# Mutating a minibinder against PilZ

A loop phenylalanine stood out in the site on the target, the pilus assembly protein PilZ from Pseudomonadota, offering an aromatic ring amid small hydrophobic and charged residues. The structures were modelled, and whether binding rose or fell was computed, with no measurement to confirm it.

Target sequence: MKGALFTAEVEPALANAQGRFPRPRPETAAMRRVCAVRGLTRNVLTLDTFVPLRTGTMLWLTLPGIAPTLGSVIWAEDLSAGCLLGNPLSRDQFDRLTKLSETSAAASAR

Starting 92-residue minibinder: QRRRLARIFRRVLRRLERGEVSPDEAAEELKRRFLEPVSDLESLLARAKIFNDLFLSYEASFSNPAVLDRFLQHYLRRARRHYRRLRRRRRQ

Backbone model:
């Protein structure tokens, strides 16, 4: 999956007051960052971001047409990162995202 | 300076939406305005936050999501190159 072709949003998953569990996604967008998805499998995303990420960071990920979901950073380098989804994409979700990649590729060929 | 950057961002995005510039050309202009004036990593990341907030505020009203996605991809590639350049300079 070369030349990632859709935008997603990420934000850090925050612990509750006891520092243990990811809290529900905040209603404010203060910590949200846009990123570009460069590659995907059903359970791993490759991201280009505006923020340096660290391995082990938990993120809320908002992918097009999909409810926000948790993932963890499994590698990071120079504003790029690989993120493992807690719940793999369903076949339908993966197919929809793949079609977005095809649509964006057709637009850029113009 | 945040207000000046916002005006530049909106002007470039309007031209992109009208088809007056390509996604690559728009990313190049914003690289010159948002990235090239910056000479350290902390300042780069602060400018990235400004871009992020502007992008999020504009995204919902932009007429062609595929064009906007391509623009973001071109811009992020440039931001990463600049980040790497500044990181190398710091080591020297």
């Amino acid at each position: 999956m070369k030349g990632a072709l859709f935008t997603a949003e990420v934000e850090p998953a925050l612990a509750n007051a006891q520092g243990r569990f990811p809290r529900p996604r905040p209603e404010t967008a203060a910590m949200r960052r846009v990123c570009a998805v460069r590659g995907l499998t059903r359970n791993v995303l490759t991201l280009d971001t505006f923020v340096p990420l660290r391995t082990g960071t938990m993120l809320w990920l908002t992918l097009p047409g999909i409810a926000p979901t948790l993932g963890s950073v499994i590698w990071a380098e120079d504003l790029s990162a690989g993120c493992l989804l807690g719940n793999p994409l369903s076949r339908d979700q993966f197919d929809r995202l793949t079609k977005l990649s095809e649509t964006s590729a057709a637009a850029s060929a113009r | 300076q945040r207000r000046r950057l916002a005006r530049i961002f909106r002007r470039v995005l309007r031209r992109l939406e009208r088809g007056e510039v390509s996604p690559d050309e728009a990313a190049e202009e914003l690289k010159r305005r948002f990235l090239e004036p910056v000479s350290d990593l902390e300042s780069l990341l602060a400018r990235a936050k400004i871009f992020n907030d502007l992008f999020l505020s504009y995204e919902a009203s932009f007429s062609n999501p595929a064009v906007l996605d391509r623009f973001l991809q071109h811009y992020l590639r440039r931001a990463r190159r600049h980040y790497r350049r500044l990181r190398r300079r710091r080591r020297q």

Binder helices 3 and 4 met that ring, target F50, and the strand carrying target V34. Below, residues belong to the binder unless marked as the target's. Each trial was compared with the parent sequence, the best design up to then, and only improvements were carried forward.

## Trial 1: F51->Y and R87->D

Predicted binding was greatly reduced. F51 in helix 3 had rested on target F50, and R87 in helix 4 had formed a salt bridge with target D78. A hydroxyl at a hydrophobic contact or an acid facing an acid could have been responsible, but no reliable pose emerged.

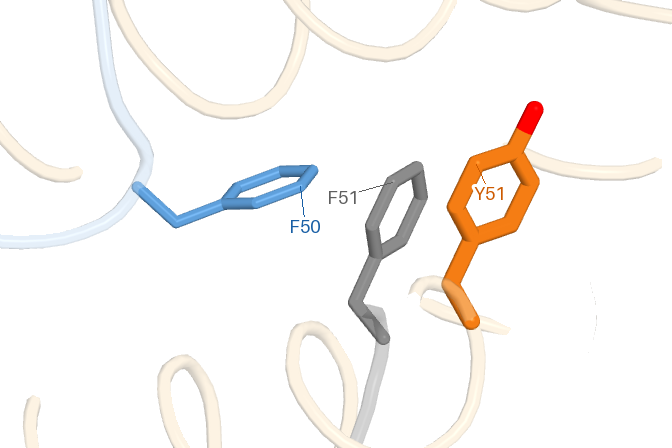
F51->Y beside target F50, with the old side chain gray, the new one orange and the target blue. These views use one predicted model apiece and draw its polar contacts as dashes; a bond that most other predictions lack is treated as absent in the text.

## Trial 2: L45->M and N52->Y

The modelled interaction got much weaker, and the binder could not be placed with confidence. In helix 3, L45 had touched target P52, while N52 had hydrogen-bonded to the backbone of target R32 and V34. Tyrosine probably could not reproduce the small amide's bonds.

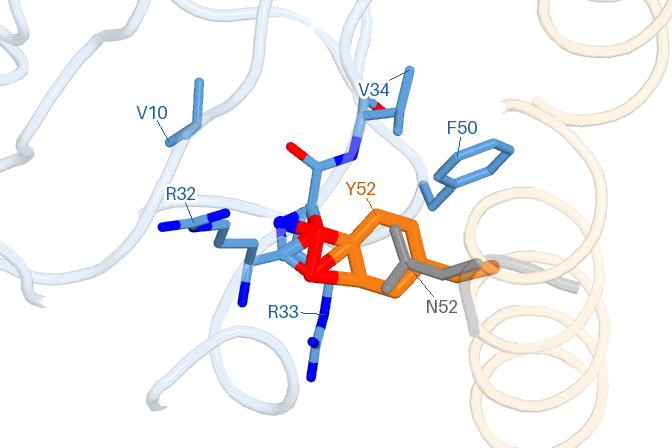
N52->Y with target V10, R32, R33, V34 and F50.

## Trial 3: D69->E and R87->N

Predicted binding improved, and both mutations entered the parent sequence. In helix 4, the longer E69 traded contacts with target F6 and T7 for a salt bridge to target R38, while N87 gave up the bridge to target D78. The pose shifted, bringing L68 onto target T7, V34 and F50, lifting L45 off target P52 and separating E59 from the like-charged target E9. The gain may have come from this repositioning.

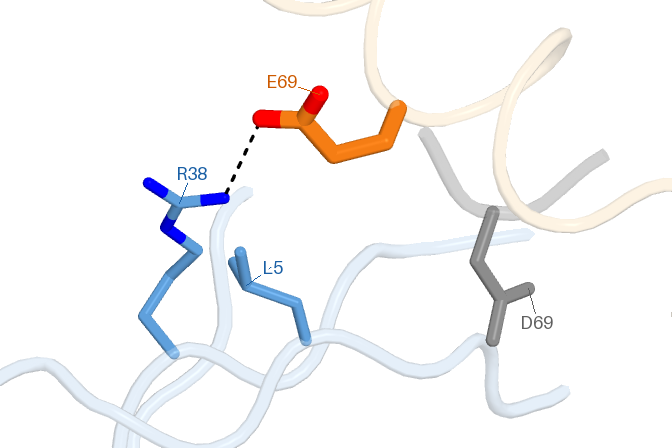
D69->E near target L5 and R38, with the old binder laid onto the new pose.

## Trial 4: F51->Y and F62->L

This pair was far inferior by the score. Y51 still met target F50, but loop residue 62 lost its hold on target P64, and L68 left its hydrophobic patch. Leucine may have lacked the ring's reach, although F51->Y had now appeared in two large setbacks.

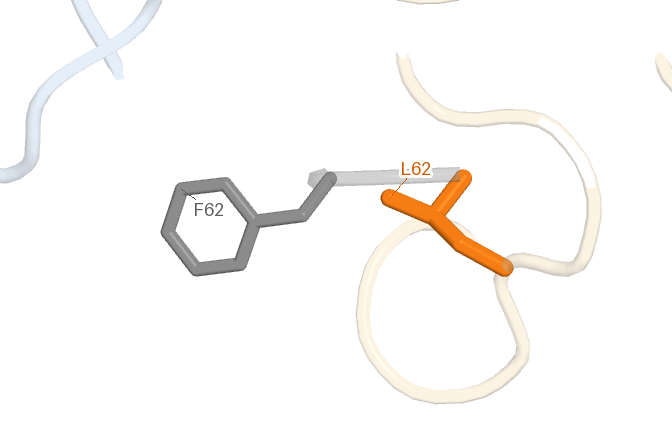
F62->L, with the old binder laid onto the new pose.

## Trial 5: S22->T and E69->D

The modelled interaction got stronger, making this the parent sequence. The restored D69 surrendered the bridge to target R38 and settled against target G3 and A4, hydrogen-bonding to the latter's backbone. The shorter acid perhaps suited the shifted pose. Loop residue 22 had no lasting contact before or after, so any contribution from it went unexplained.

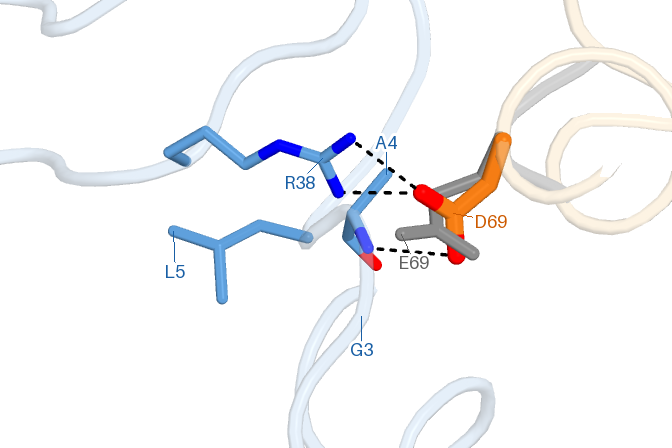
E69->D with target G3, A4, L5 and R38.

## Trial 6: F71->Y and R84->A

These helix 4 mutations sharply reduced predicted binding. Y71 lost the contact with target F50, and alanine could not keep the salt bridge to target D78. The binder also slid, with F62 leaving target E9 and P64, L45 returning to target P52 and E59 again approaching target E9.

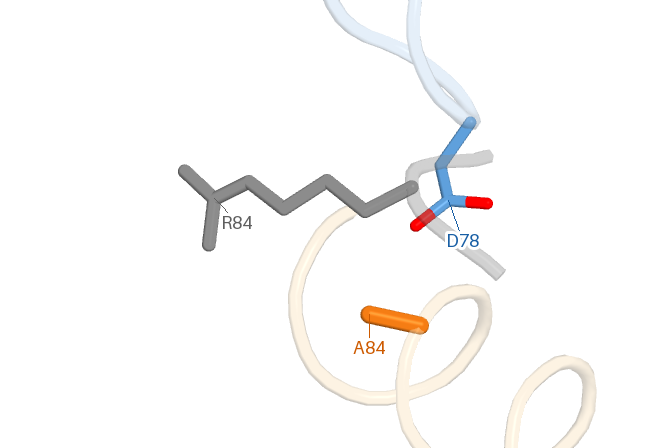
R84->A near target D78, with the old binder laid onto the new pose.

## Trial 7: A48->L and R80->K

The variant was inferior by the score. Residue 48 in helix 3 stayed on target F50. In helix 4, K80 kept arginine's bonds to target D48 and S80, but lost the backbone hydrogen bond to target D78 and lay near the positive target R38. A single amine probably could not serve as many partners as arginine's branched tip.

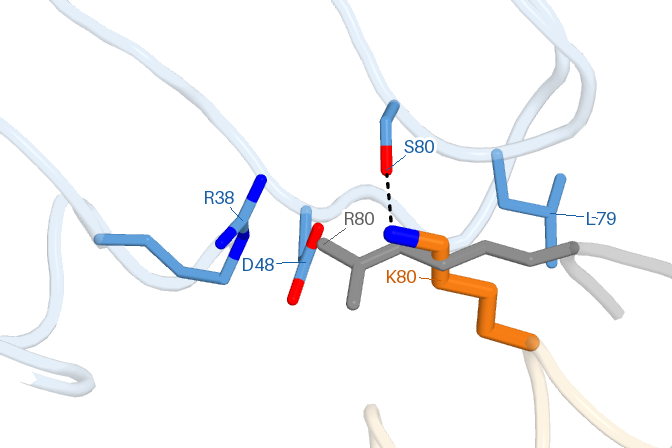
R80->K among target R38, D48, L79 and S80, with the old binder laid onto the new pose.

## Trial 8: K49->R and R77->E

A much weaker modelled interaction followed. Residue 49 in helix 3 remained a positive charge against target R33, and residue 77 in helix 4 had no stable partner in either form. F62 and P65 lost contacts as the pose moved, but the contacts at the mutated positions did not explain the drop.

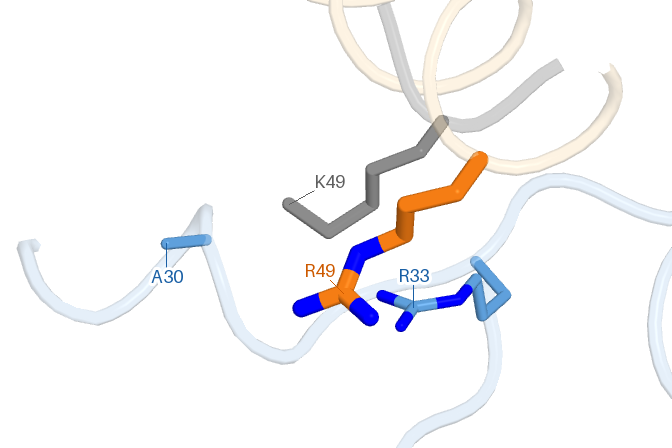
K49->R beside target A30 and R33.

## Trial 9: R80->K and N87->K

Predicted binding was reduced. K87 restored a salt bridge to target D78, but K80 again missed that residue's backbone, and F62 came away from target E9 and P64. The added ion pair apparently did not cover those losses.

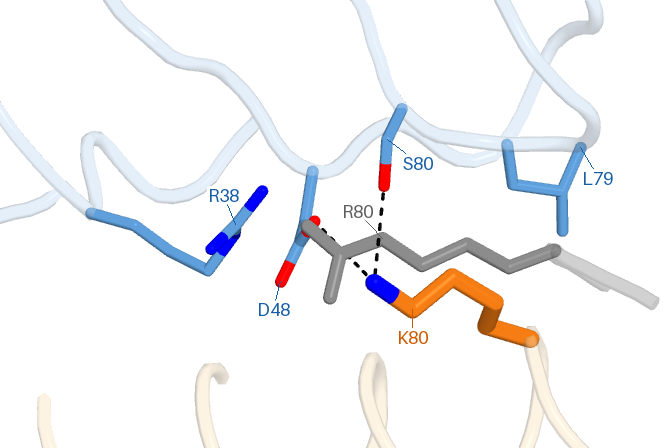
R80->K among target R38, D48, L79 and S80, with the old binder laid onto the new pose.

## Trial 10: K49->R and Q73->A

By the score, the result was far inferior. R49 still faced target R33. In helix 4, Q73 had only grazed target K2 and R38, whereas A73 lay against target A4. Both variants carrying R49 loosened F62 and P65, casting suspicion on arginine without isolating it.

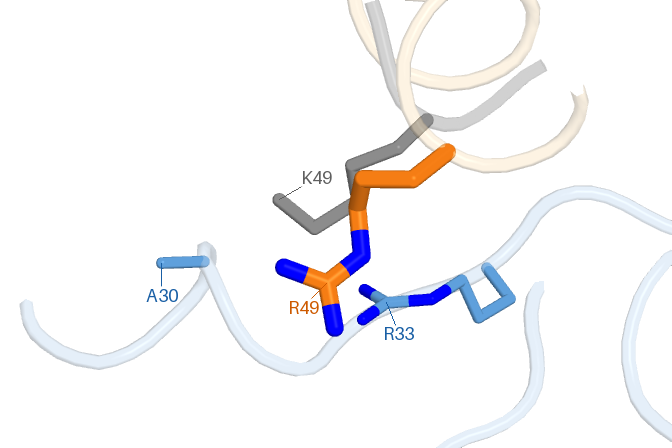
K49->R with target A30 and R33.

## Trial 11: L56->M and Y75->F

The modelled interaction weakened. M56 in helix 3 kept target R32 and V34 but lost target E9. F75 in helix 4 still leaned on target F50, but lacked the hydroxyl that had bonded to its backbone. Either loss could have mattered.

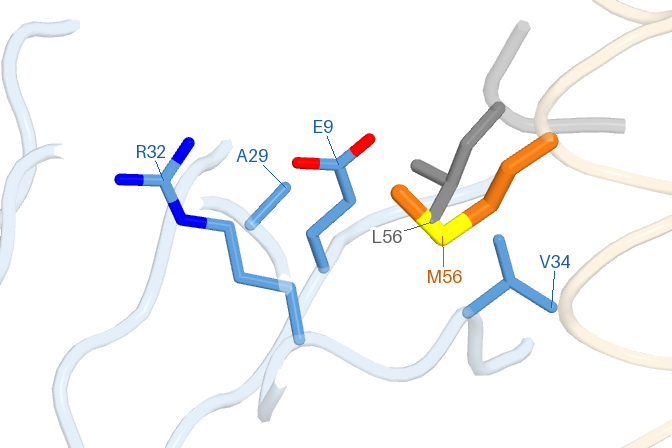
L56->M with target E9, A29, R32 and V34.

## Trial 12: L76->F and R80->F

Predicted binding fell steeply. The binder adopted a different pose, with residue 76 in helix 4 moving from target D48 and L79 to target V34, C35 and A36. F80 found surfaces to lie against, which seemingly could not replace arginine's salt bridge and hydrogen bonds.

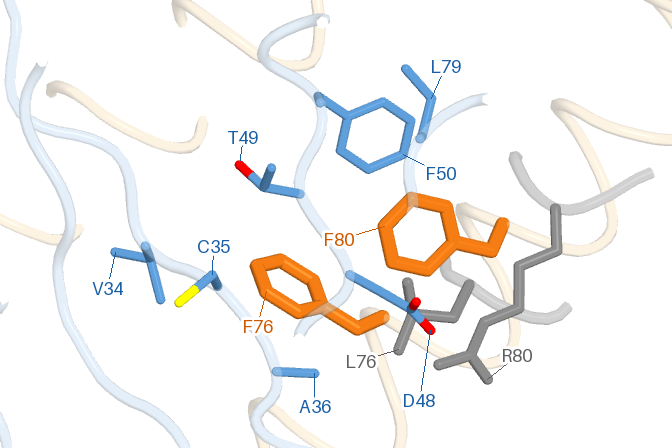
L76->F and R80->F near target V34, A36, D48, F50 and L79, with the old binder laid onto the new pose.

## Trial 13: N52->W and L56->Y

The two aromatics were far inferior by the score and gave no dependable pose. N52 and L56 had both fitted against target R32 and V34. Large rings probably crowded this stretch, besides removing the amide that bonded to its backbone.

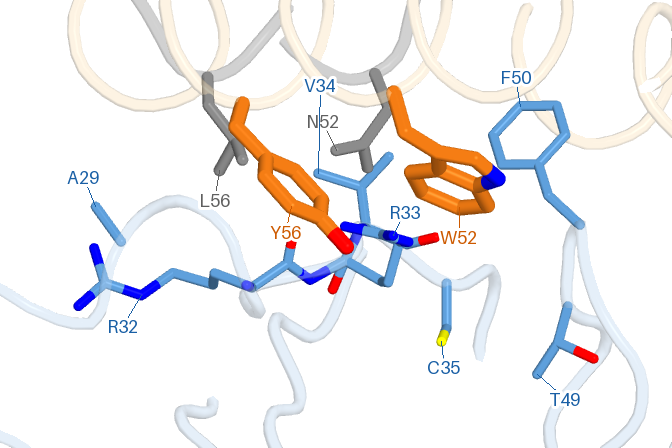
N52->W and L56->Y near target R32, R33, V34 and F50, with the variant laid onto the earlier pose.

## Trial 14: N52->D and L68->E

Predicted binding was greatly reduced, and the pose became uncertain. Aspartate matches asparagine in size but cannot donate its hydrogen bonds. Glutamate put a charge where L68 had covered target T7, V34 and F50. Both were plausible causes.

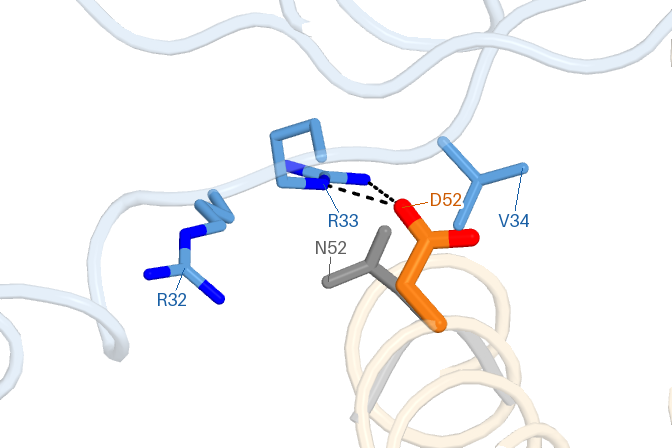
N52->D beside target R32, R33 and V34.

## Trial 15: Y75->F and R80->K

The modelled interaction became far weaker. F75 lost the hydrogen bond to the backbone of target F50, and K80 lost the one to target D78. Each mutation had accompanied a smaller decline with other partners, suggesting that their costs accumulated.

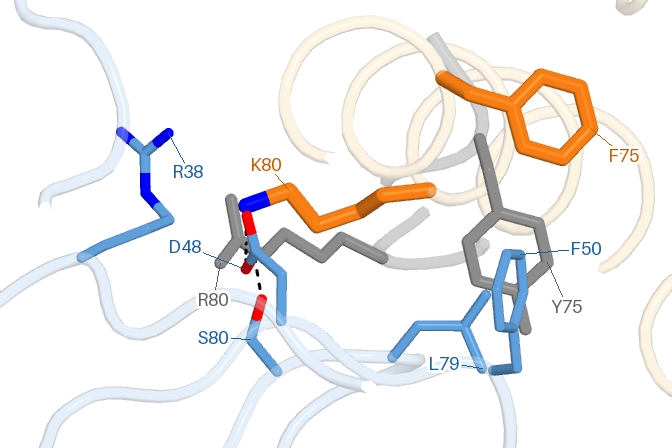
Y75->F and R80->K near target R38, D48, F50 and S80, with the old binder laid onto the new pose.

## Trial 16: D69->F and R84->K

This variant scored far below the parent sequence. F69 spread over target L5, F6, T7 and A36 but forfeited the backbone bond to target A4. K84 touched target D78 without a salt bridge. Added hydrophobic contact again seemed a poor exchange for polar bonds.

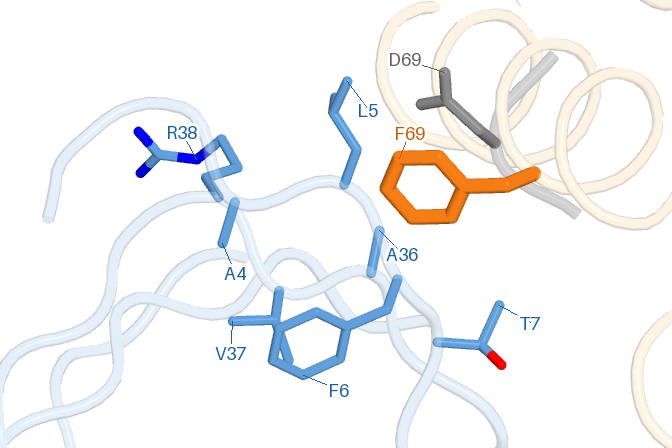
D69->F with target A4, L5, F6, T7 and A36.

## Trial 17: L68->F and R80->W

Predicted binding dropped sharply, leaving no trustworthy pose. Phenylalanine may have overfilled the space by target V34 and F50, and tryptophan had no charge to pair with target D48.

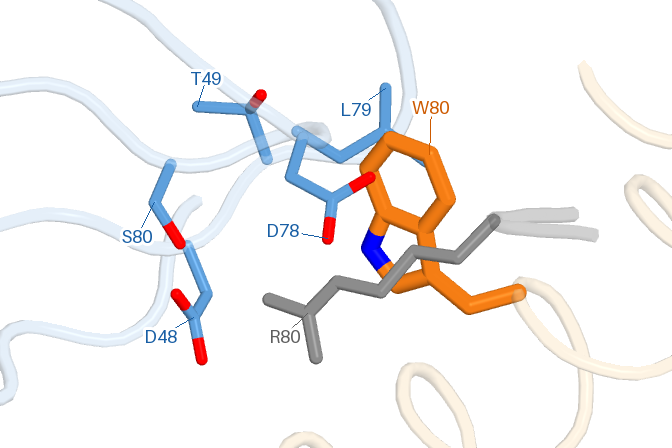
R80->W near target D48, D78, L79 and S80, with the variant laid onto the earlier pose.

## Trial 18: L56->I and F71->P

Here the modelled interaction was much weaker. I56 lost contact with target E9, and P71 no longer reached target F50. Proline, lacking a backbone hydrogen-bond donor, may also have distorted helix 4.

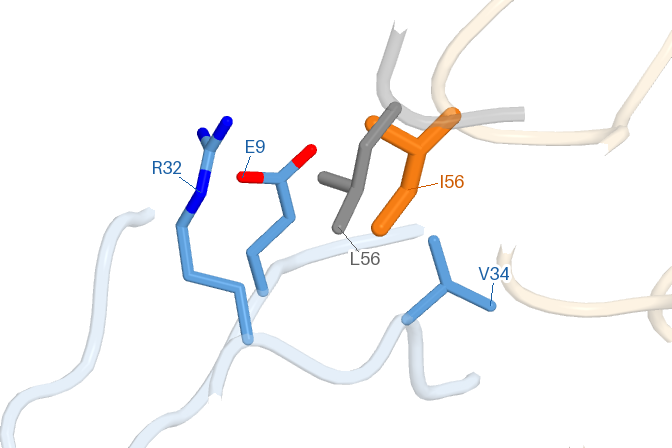
L56->I beside target E9, R32 and V34.

## Trial 19: K49->S and L68->A

The smaller side chains greatly reduced predicted binding. S49 let go of target R33, and A68 fell short of target T7, V34 and F50. Any relief from charge repulsion was apparently outweighed by lost packing.

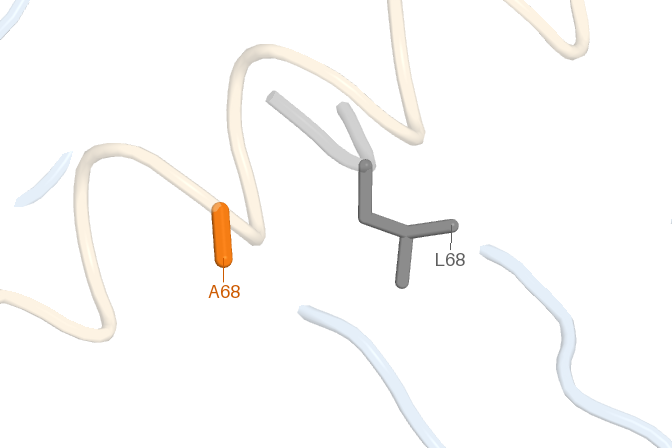
L68->A, with the old binder laid onto the new pose.

## The final design

The best design came from trial 5 and was far superior to the start by the score, with a confidently modelled interface.

Final sequence: QRRRLARIFRRVLRRLERGEVTPDEAAEELKRRFLEPVSDLESLLARAKIFNDLFLSYEASFSNPAVLDRFLQHYLRRARRHYRRLNRRRRQ

Because residue 69 had reverted, only S22->T and R87->N remained. Neither new residue held a steady target contact, so the predicted gain probably arose indirectly, through the pose.

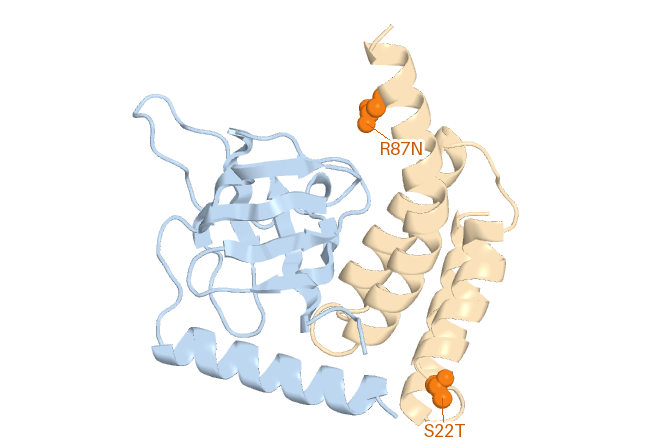
The final complex, with the target pale blue, the binder pale orange and the side chains changed from the start as orange spheres.

## What PilZ wanted from a binder

Mutations came in pairs, so preferences at single positions were inferences. The predictions favored a hydrophobic cover over target F50 and V34, built from A48, F51, F55, L56, L68, F71 and L72, with the ring of F62 reaching target P64. Around it they favored side chains that bonded to the target's backbone: an amide at 52, a short acid at 69 and a tyrosine at 75. Arginines at 80 and 84 suited the acidic target D48 and D78, whereas 87 needed no salt bridge.

The predictions disfavored larger rings in place of N52, L68 or R80, a charged or shortened residue 68, and even conservative swaps that removed a hydrogen bond. Many inferior variants shared a pose to avoid, in which F62 left target P64 and E59 moved close to the like charge of target E9.